The target is a DUF6266 family protein from an unclassified Pedobacter.

Target sequence: MNILLSKWTIYSKALVSKGELPPAVAPSISVLPNGVEFTWQMPQDMDYRYRNNRAMLLLYFPQGVDASGVPHAVWELSGARRSDGLDFIALDTNEQGKSFEAYISFISDDRFNVSDSMWVTTE

Starting minibinder: RRYSFSDFEKYGESDGISYYYLETDEGLSLERTDDPKEMRLVFYPYNDDPEKQKALAEFTIDLEN

The predicted pose of the binder on its target:
Amino acid sequence: MNILLSKWTIYSKALVSKGELPPAVAPSISVLPNGVEFTWQMPQDMDYRYRNNRAMLLLYFPQGVDASGVPHAVWELSGARRSDGLDFIALDTNEQGKSFEAYISFISDDRFNVSDSMWVTTE
Amino acid sequence: RRYSFSDFEKYGESDGISYYYLETDEGLSLERTDDPKEMRLVFYPYNDDPEKQKALAEFTIDLEN
Repeated sequence: MNILLSKWTIYSKALVSKGELPPAVAPSISVLPNGVEFTWQMPQDMDYRYRNNRAMLLLYFPQGVDASGVPHAVWELSGARRSDGLDFIALDTNEQGKSFEAYISFISDDRFNVSDSMWVTTE
Repeated sequence: RRYSFSDFEKYGESDGISYYYLETDEGLSLERTDDPKEMRLVFYPYNDDPEKQKALAEFTIDLEN
């Protein structure tokens, strides 16, 4: 089977992970001086098996973080629980104030299942 | 717990494509390939099998602006 890799130049349509776990519900970010705060909703009727899924966070800097302009990315692979509704990823000094795209997905504790990712913006 | 591109170790190069690997302490390993125009990043669950398990996530980054 041939797989054609596609370029992602429209970040709102990019899908970083694909899976069967429920994706983040109404995710949002807030940019703080030293990092990025992610928030999301935890529906009360969601199956209890998903409440302990861990957030995976990605920040992608298409313009880079220094004079080279080379694209840069940082990620968290084992973040807060879905039921926490909140997580934070720190930014180094060279990353602060730089333009980025944010994504969130969830992963099971055994690491065998993920959710679809969601592109996230400020409210 | 955060990672960046500087954490990867290069393990090969063929036909202009560079191959990188990152093993984390969080039950995941990451493979990265750099074609001149795009980077592909793939997440796998940790395992001892020489053949990797099914990929859990794939991220493609456009290296041309």

All structures and outcomes here are computational predictions, judged at the binding interface rather than measured.

Q: The starting binder, our first template, receives Glu38Lys, Glu58Asp, Phe59His and Glu64Leu. Its Phe59 rests against target Val16, Leu58 and Tyr60, its Glu58 shares a backbone hydrogen bond with that valine, and the other two make no steady contact. Will the target be bound less tightly?

A: Yes, less tightly, by prediction, so the template stays. The mutant cannot be placed with confidence, but a polar histidine may suit that hydrophobic patch poorly.

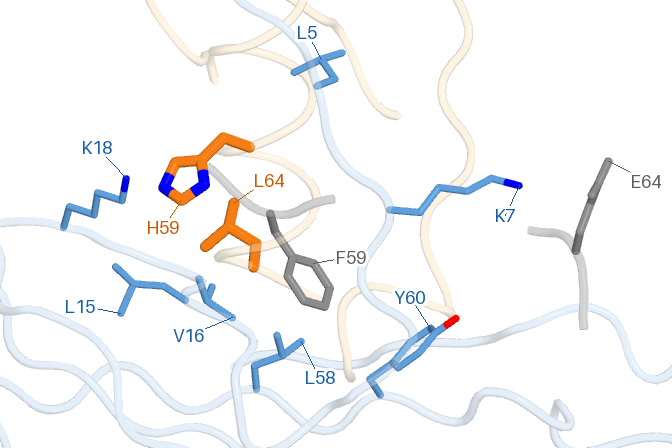
Phe59His and Glu64Leu are overlaid on the template's pose, with old side chains gray, new ones orange, and target residues, including Val16, Leu58 and Tyr60, blue. The close-ups each come from a single predicted structure, whose polar contacts are dashed; only those that persist from model to model count as bonds in the text.

Q: Binder Leu30 lies against target Trp75, and binder Leu63 grazes target Pro71. Do Leu30Arg and Leu63Lys give the target a stronger partner than the template?

A: No, a weaker one is predicted, and neither is kept. The pose is uncertain, though both substitutions put a charge where a nonpolar side chain may be partly buried.

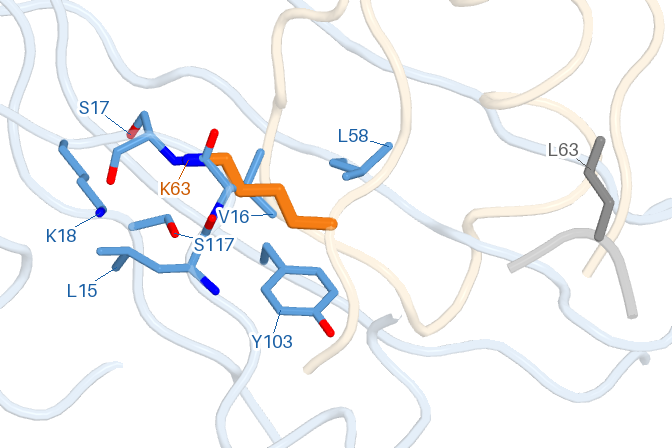
Leu63Lys is overlaid on the template's pose, with target Val16, Leu58 and Tyr103.

Q: Binder Thr24 and Asp62 brush target Leu77 and Tyr60 respectively, binder Glu58 pairs with the backbone of target Val16, and binder Lys37 has no steady partner. What are Thr24Phe, Lys37Gln, Glu58Met and Asp62Leu likely to do to binding?

A: Diminish it, according to the prediction, so the template stands. With no reliable pose, contacts cannot explain why.

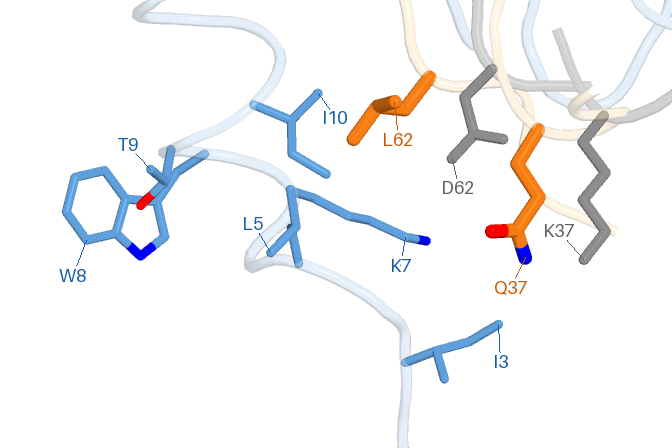
Asp62Leu and Lys37Gln are shown with target Lys7, Trp8 and Thr9.

Q: Is binding enhanced by Glu58Pro and Phe59Gln, in the binder strand that hydrogen-bonds to target Val16 and covers target Leu58 and Tyr60?

A: No, predicted binding is diminished, and the mutant is dropped. Its placement is unclear, but proline tends to disrupt strand pairing, and glutamine is probably a poor replacement for a buried ring.

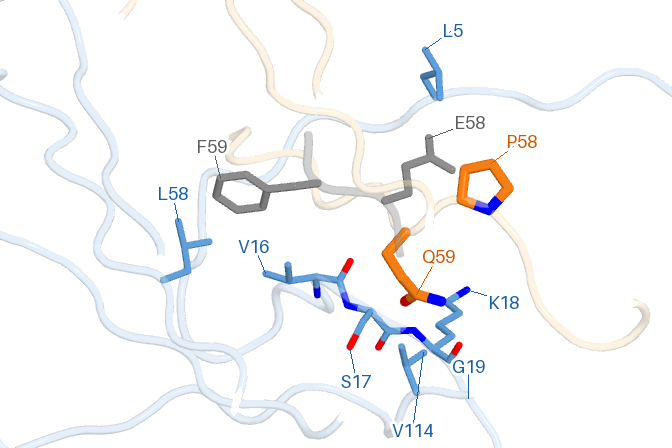
Phe59Gln and Glu58Pro are overlaid on the template's pose, with target Val16, Ser17 and Leu58.

Q: Binder Arg2 forms salt bridges with target Asp92 and Glu95. The binder's Glu26 meets target Ser78 and Arg111, its Leu28 target Leu77, Ile107 and Arg111, and its Phe59 the patch around target Leu58. Should the combination of Arg2Gln, Glu26Gln, Leu28Lys and Phe59Leu be avoided?

A: Yes, predicted binding drops, and the template remains. No dependable pose emerges, but giving up charge pairing and hydrophobic surface together is a plausible cause.

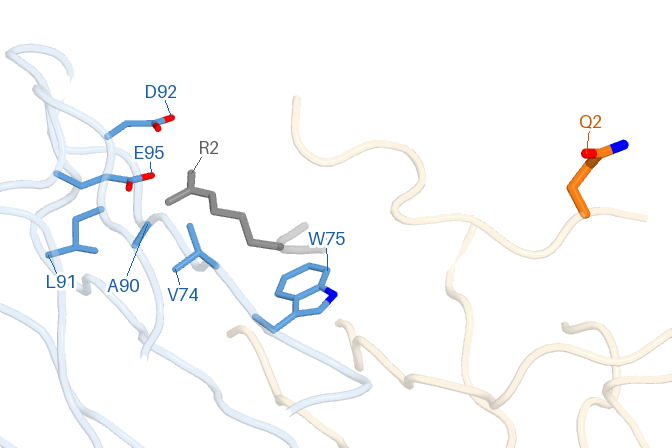
Arg2Gln is overlaid on the template's pose, with target Ala90, Asp92 and Glu95.

Q: Binder Phe8 leans on target Trp75, while binder Arg1, Gly27 and Asn65 only skim the target. Will the target be bound less tightly after Arg1Tyr, Phe8Ala, Gly27Pro and Asn65Met?

A: Yes, the computed binding is looser, and none is retained. The new contacts are uncertain. Alanine may be too small to cover the tryptophan, or proline may strain a backbone suited to glycine.

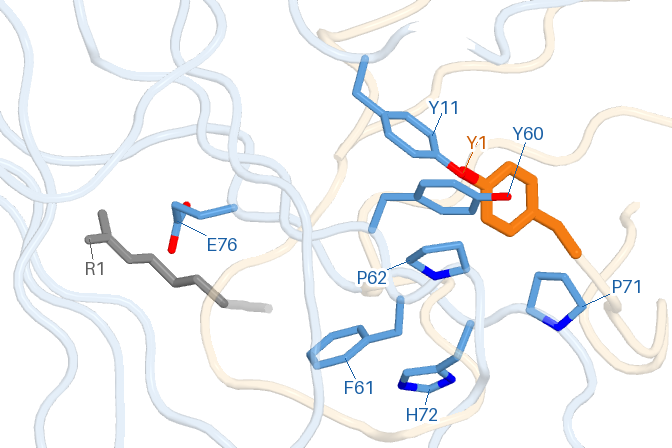
Arg1Tyr is overlaid on the template's pose, with target Pro71, His72 and Glu76.

Q: Binder Phe8 and Leu30 both touch target Trp75, and binder Asp62 grazes target Tyr60. Binder Glu26 contacts target Ser78 and Arg111, close to the like charge of target Glu76. Do Phe8Met, Glu26Asp, Leu30Ala and Asp62Asn give the target a stronger partner?

A: Yes, a far stronger one is predicted, and this mutant becomes the template. Binder Met8 still covers the tryptophan, Ala30 hardly reaches it, Asp26 keeps the same neighbors, and Asn62 has no steady contact. Elsewhere, binder Tyr3 loses target Leu77, but binder Phe43, Phe59 and Ile61 gain target Leu58, Tyr103 and Tyr11 respectively. Less bulk may let the binder's sheet settle closer, though no single substitution can be credited.

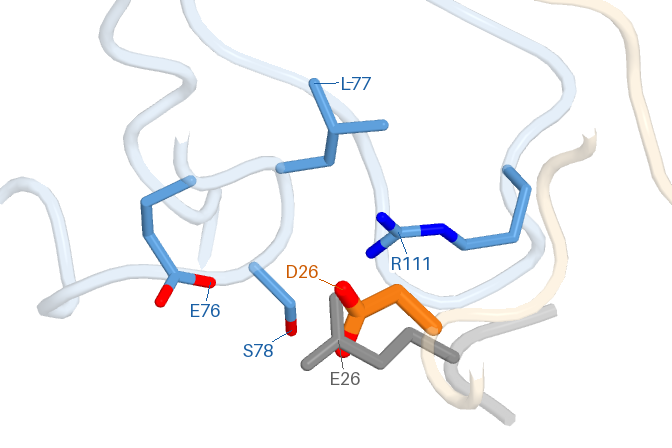
Glu26Asp is shown with target Glu76, Leu77, Ser78 and Arg111.

Q: Binder Phe43 now spans target Leu58, Trp75 and Leu77, and binder Glu58 retains its backbone bond to target Val16. What are Phe43Leu and Glu58Ile likely to do to binding?

A: They are predicted to diminish it and are discarded. Of those three partners, binder Leu43 reaches only target Leu77. Binder Ile58 loses the backbone bond, and binder Phe59 leaves target Ala14, Tyr60 and Tyr103. Leucine may be too small to bridge the surface that the ring covers.

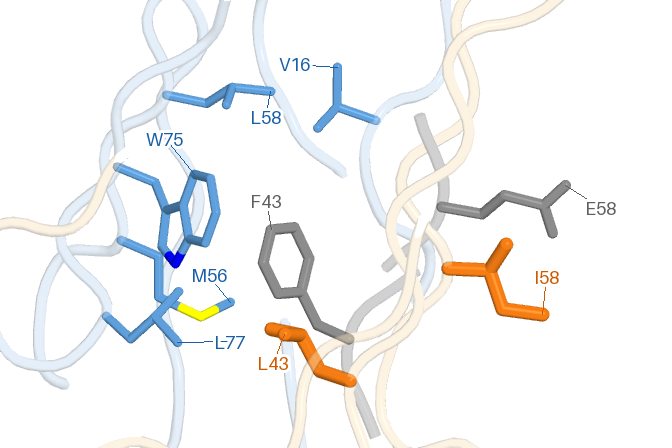
Phe43Leu and Glu58Ile are shown with target Val16, Leu58, Trp75 and Leu77.

Q: Binder Met39 rests on target Tyr60, while binder Ser14 makes no lasting contact. Is binding enhanced by Ser14Lys and Met39Tyr?

A: No, it is diminished in the model, so the template holds. Binder Lys14 remains unengaged, binder Tyr39 meets target Pro71 instead of Tyr60, and binder Arg1, Phe43 and Phe59 lose contacts. The rigid ring may nudge the binder out of position.

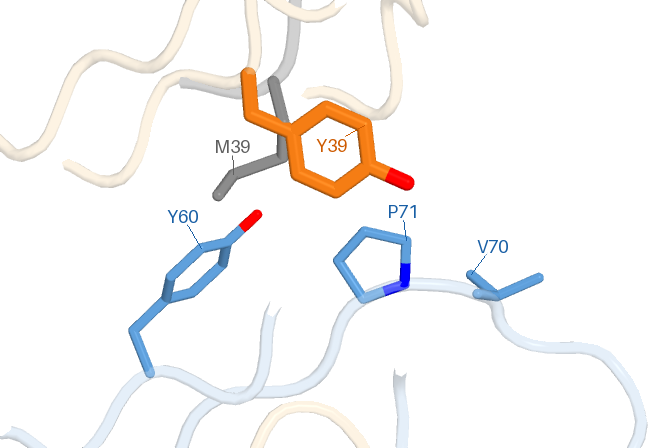
Met39Tyr is shown with target Tyr60, Val70 and Pro71.

Q: Binder Pro45, in a loop, only brushes target Arg111 and Phe112, while binder Ile61 lies against target Tyr11 and Tyr60. Should Pro45Lys with Ile61Val be avoided?

A: No, the pair boosts predicted binding and enters the template. Binder Lys45 lies along target Arg111 and Phe112 and hydrogen-bonds to the backbone of target Asp110, while binder Val61 keeps both tyrosines. Lysine's reach into this loop plausibly outweighs some packing lost by binder Phe43 and Phe59, although the valine may also contribute.

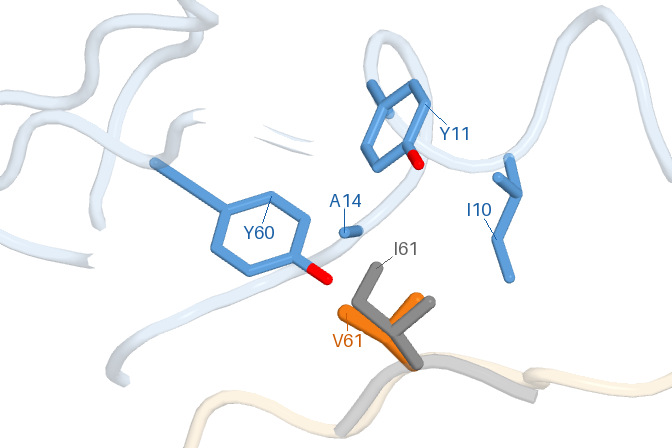
Ile61Val is shown with target Ile10, Tyr11, Ala14 and Tyr60.

Q: Binder Asp26 touches target Ser78 near the acidic target Glu76, and binder Glu58 pairs with target Val16. Will the target be bound less tightly after Asp26Tyr and Glu58Trp?

A: Yes, less tightly in the prediction, and both are left behind. Binder Tyr26 adds hydrogen bonds to target Leu77 and Arg111, and binder Trp58 settles against target Val16 as binder Ala57 leaves it. These mostly favorable-looking contacts do not explain the decline.

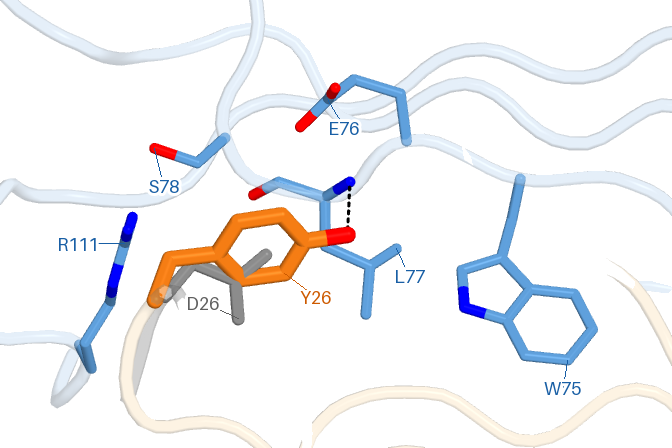
Asp26Tyr is shown with target Glu76, Leu77, Ser78 and Arg111.

Q: Binder Leu28, Phe43 and, marginally, Ala30 cover the area around target Trp75 and Leu77, while binder Lys45 holds the target's Asp110 to Phe112 loop. Do Leu28Pro, Ala30Pro, Phe43Gln and Lys45Arg make a stronger partner than the template?

A: No, a far weaker one is predicted, and it is dropped. It has no trustworthy pose. Two prolines in one strand probably disrupt the sheet, since proline cannot donate a backbone hydrogen bond, and glutamine removes a central aromatic ring.

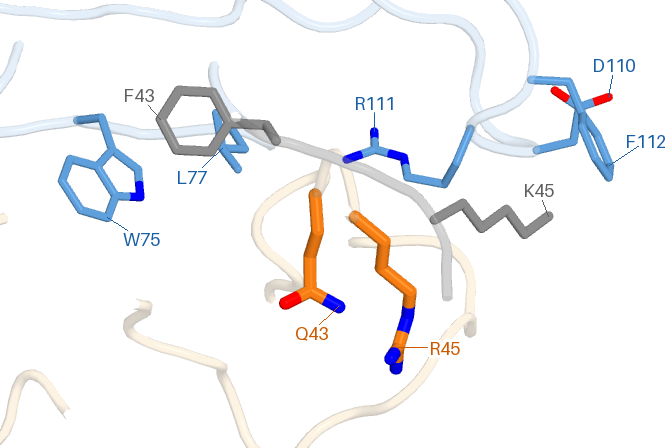
Phe43Gln and Lys45Arg are overlaid on the template's pose, with target Trp75, Leu77, Arg111 and Phe112.

Q: Binder Tyr3 meets target Trp75 through both packing and a backbone bond, and binder Glu58 bonds to target Val16. What are Tyr3Trp and Glu58Ile likely to do to binding?

A: Likely nothing: predicted binding is about the same, and the template stays. Both new residues preserve those contacts, while the binder's last strand trades packing against target Val16 for contacts with target Ala14 and Leu15. Backbone bonds need no particular side chain, which may explain the tolerance. This also makes Phe43Leu the likelier cause of the earlier loss involving Glu58Ile.

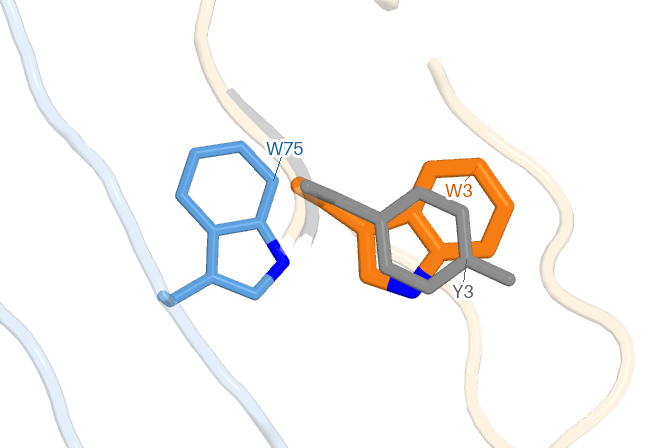
Tyr3Trp is shown with target Trp75.

Q: The backbone of binder Arg1 hydrogen-bonds to target Glu76, and binder Leu41 presses on target Trp75. Is binding enhanced by Arg1His and Leu41Ile?

A: No, computed binding is diminished, and neither is adopted. Both contacts survive, though binder Asp26 slips off target Ser78. The contacts explain little, but isoleucine, which branches nearer the backbone, may fit the tryptophan less well.

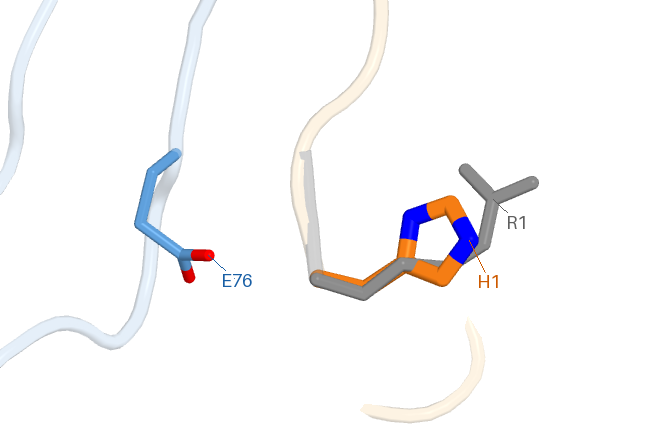
Arg1His is shown with target Glu76.

Q: Binder Leu41 sits against target Trp75, whereas binder Lys54 has no steady partner. Should Leu41Gly with Lys54Leu be avoided?

A: Yes, predicted binding drops sharply, so the template is unchanged. Binder Gly41 loses the tryptophan, binder Leu54 merely grazes target Phe112, and binder Leu28, Leu56 and Phe59 each lose some packing. Glycine probably leaves a cavity and loosens the strand.

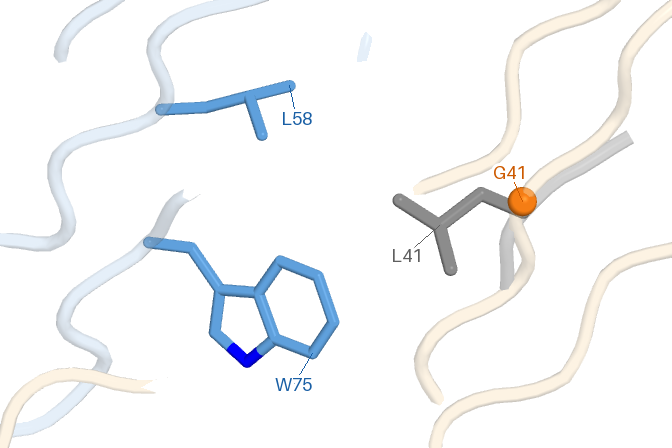
Leu41Gly is shown with target Leu58 and Trp75.

Q: Binder Arg2 touches target Val74 and Ile89, hydrogen-bonds to target Ala90, and forms salt bridges with target Asp92 and Glu95. Binder Glu58 pairs with target Val16. Will the target be bound less tightly after Arg2Ser and Glu58Ile?

A: No, about equally tightly in the model, and the template is retained. Binder Ser2 keeps only target Ile89, and binder Ile58 preserves the backbone bond. Among other shifts, binder Ala30 and Leu56 gain packing against target Trp75 and Ile107 respectively. The salt bridges may be worth little in competition with water, or the new packing may offset their loss.

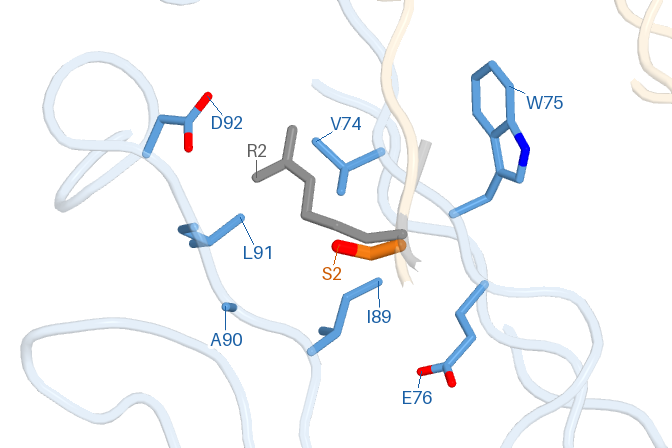
Arg2Ser is shown with target Val74, Ile89, Ala90 and Asp92.

Q: Binder Met39 lies on target Tyr60, and binder Asp35 makes no steady contact. Do Asp35Asn and Met39Leu give the target a stronger partner?

A: Yes, a stronger one is predicted, and both join the template. Binder Asn35 stays unengaged, and binder Leu39 lightly touches target Tyr60 and Pro71. Binder Ala57 and Phe59 leave target Val16, but Phe59 gains target Ala14 and Leu15, and binder Thr60 forms a backbone bond with target Ala14. Longer strand pairing may help, yet the same shift brings no predicted gain in the Tyr3Trp mutant, so leucine's fit or the removed charge may matter too.

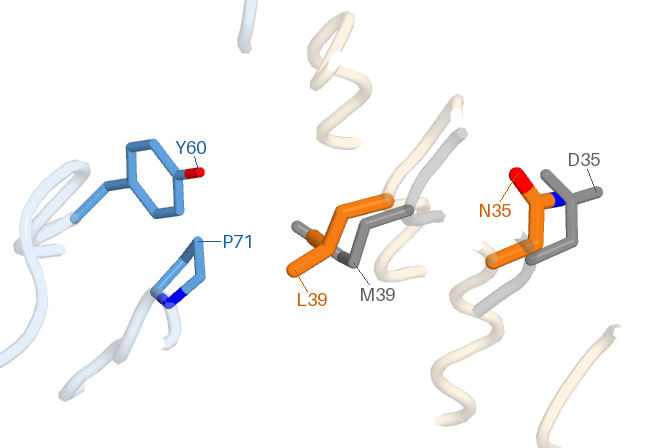
Met39Leu and Asp35Asn are shown with target Tyr60 and Pro71.

Q: Neither Gly12 nor Ala55 of the binder steadily touches the target. What are Gly12Ala and Ala55Pro likely to do to binding?

A: They are expected to diminish it and are not kept. Neither new residue engages the target, yet binder Thr60 loses its bond to target Ala14 and binder Val61 leaves target Tyr11. Both substitutions restrict the backbone, which could displace the last strand from a distance.

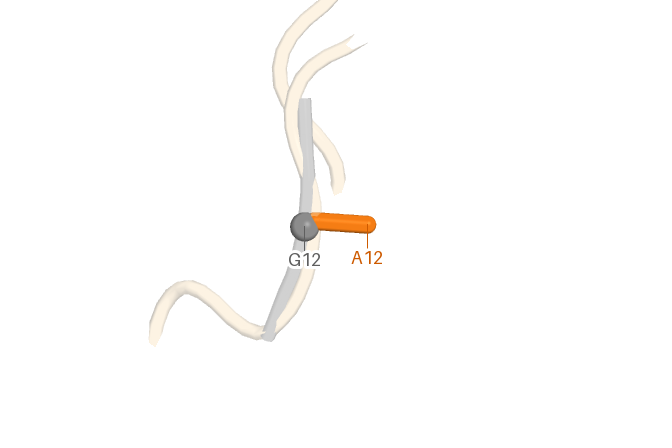
Gly12Ala is shown, with no target residue near enough to draw.

Q: Binder Leu22 just reaches target Trp75, and binder Ala57 rests on target Ser17. Is binding enhanced by Leu22Ala and Ala57Asn?

A: No, predicted binding is greatly diminished, and the template stands. Binder Ala22 loses the tryptophan, while binder Asn57 keeps the serine. Binder Arg2 and Asp25 gain contacts, but binder Asp26 and Lys45 lose their hold on target Arg111, and binder Phe59 leaves target Ala14. The leucine may support the binder's own core, or asparagine may crowd the paired strands.

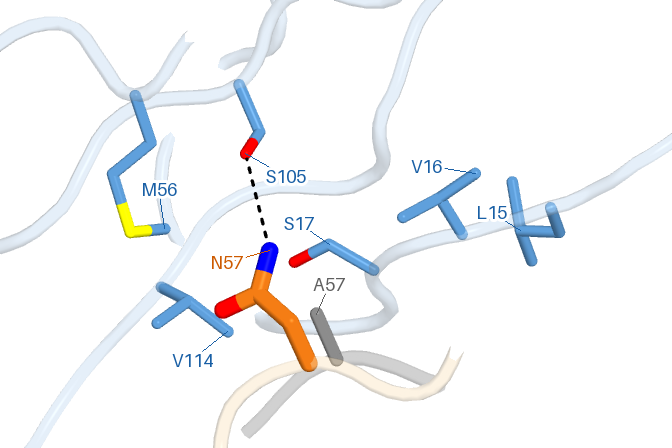
Ala57Asn is shown with target Val16, Ser17 and Val114.

The best design overall carries Phe8Met, Glu26Asp, Leu30Ala, Asp35Asn, Met39Leu, Pro45Lys, Ile61Val and Asp62Asn. It has a confidently modelled interface and is predicted to bind far better than the starting binder.

Final sequence: RRYSFSDMEKYGESDGISYYYLETDDGLSAERTDNPKELRLVFYKYNDDPEKQKALAEFTVNLEN

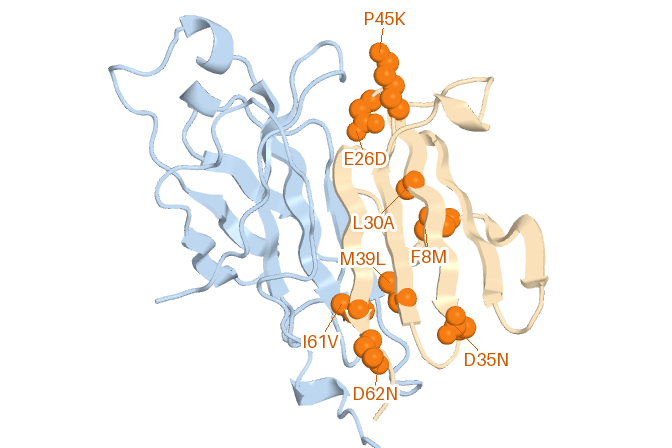
The final complex is shown with the target pale blue, the binder pale orange, and side chains that differ from the start as orange spheres.

The predictions favor a binder that surrounds target Trp75 and Leu77 with fitted hydrophobic side chains: aromatics at binder positions 3, 5 and 43, methionine at 8, and leucines at 28 and 41, with alanine sufficient at 30. A second patch around target Tyr60 takes a phenylalanine at binder position 59 and aliphatic residues at 39 and 61. Lysine at binder position 45 appears to suit the target's Asp110 to Phe112 loop.

Backbone hydrogen bonds secure both ends, joining binder Tyr3 and Phe5 to target Trp75 and Ala73, and binder Glu58 and Thr60 to target Val16 and Ala14. Binder positions 3 and 58 allow some side-chain freedom, and the salt bridges of binder Arg2 appear dispensable.

Because the substitutions come in groups, each individual preference is an inference. With that caution, the predictions disfavor prolines in the binder's strands, polar replacements for its central hydrophobic residues, bulky rings at its positions 26 and 39, and cutting back its Leu22 or Leu41.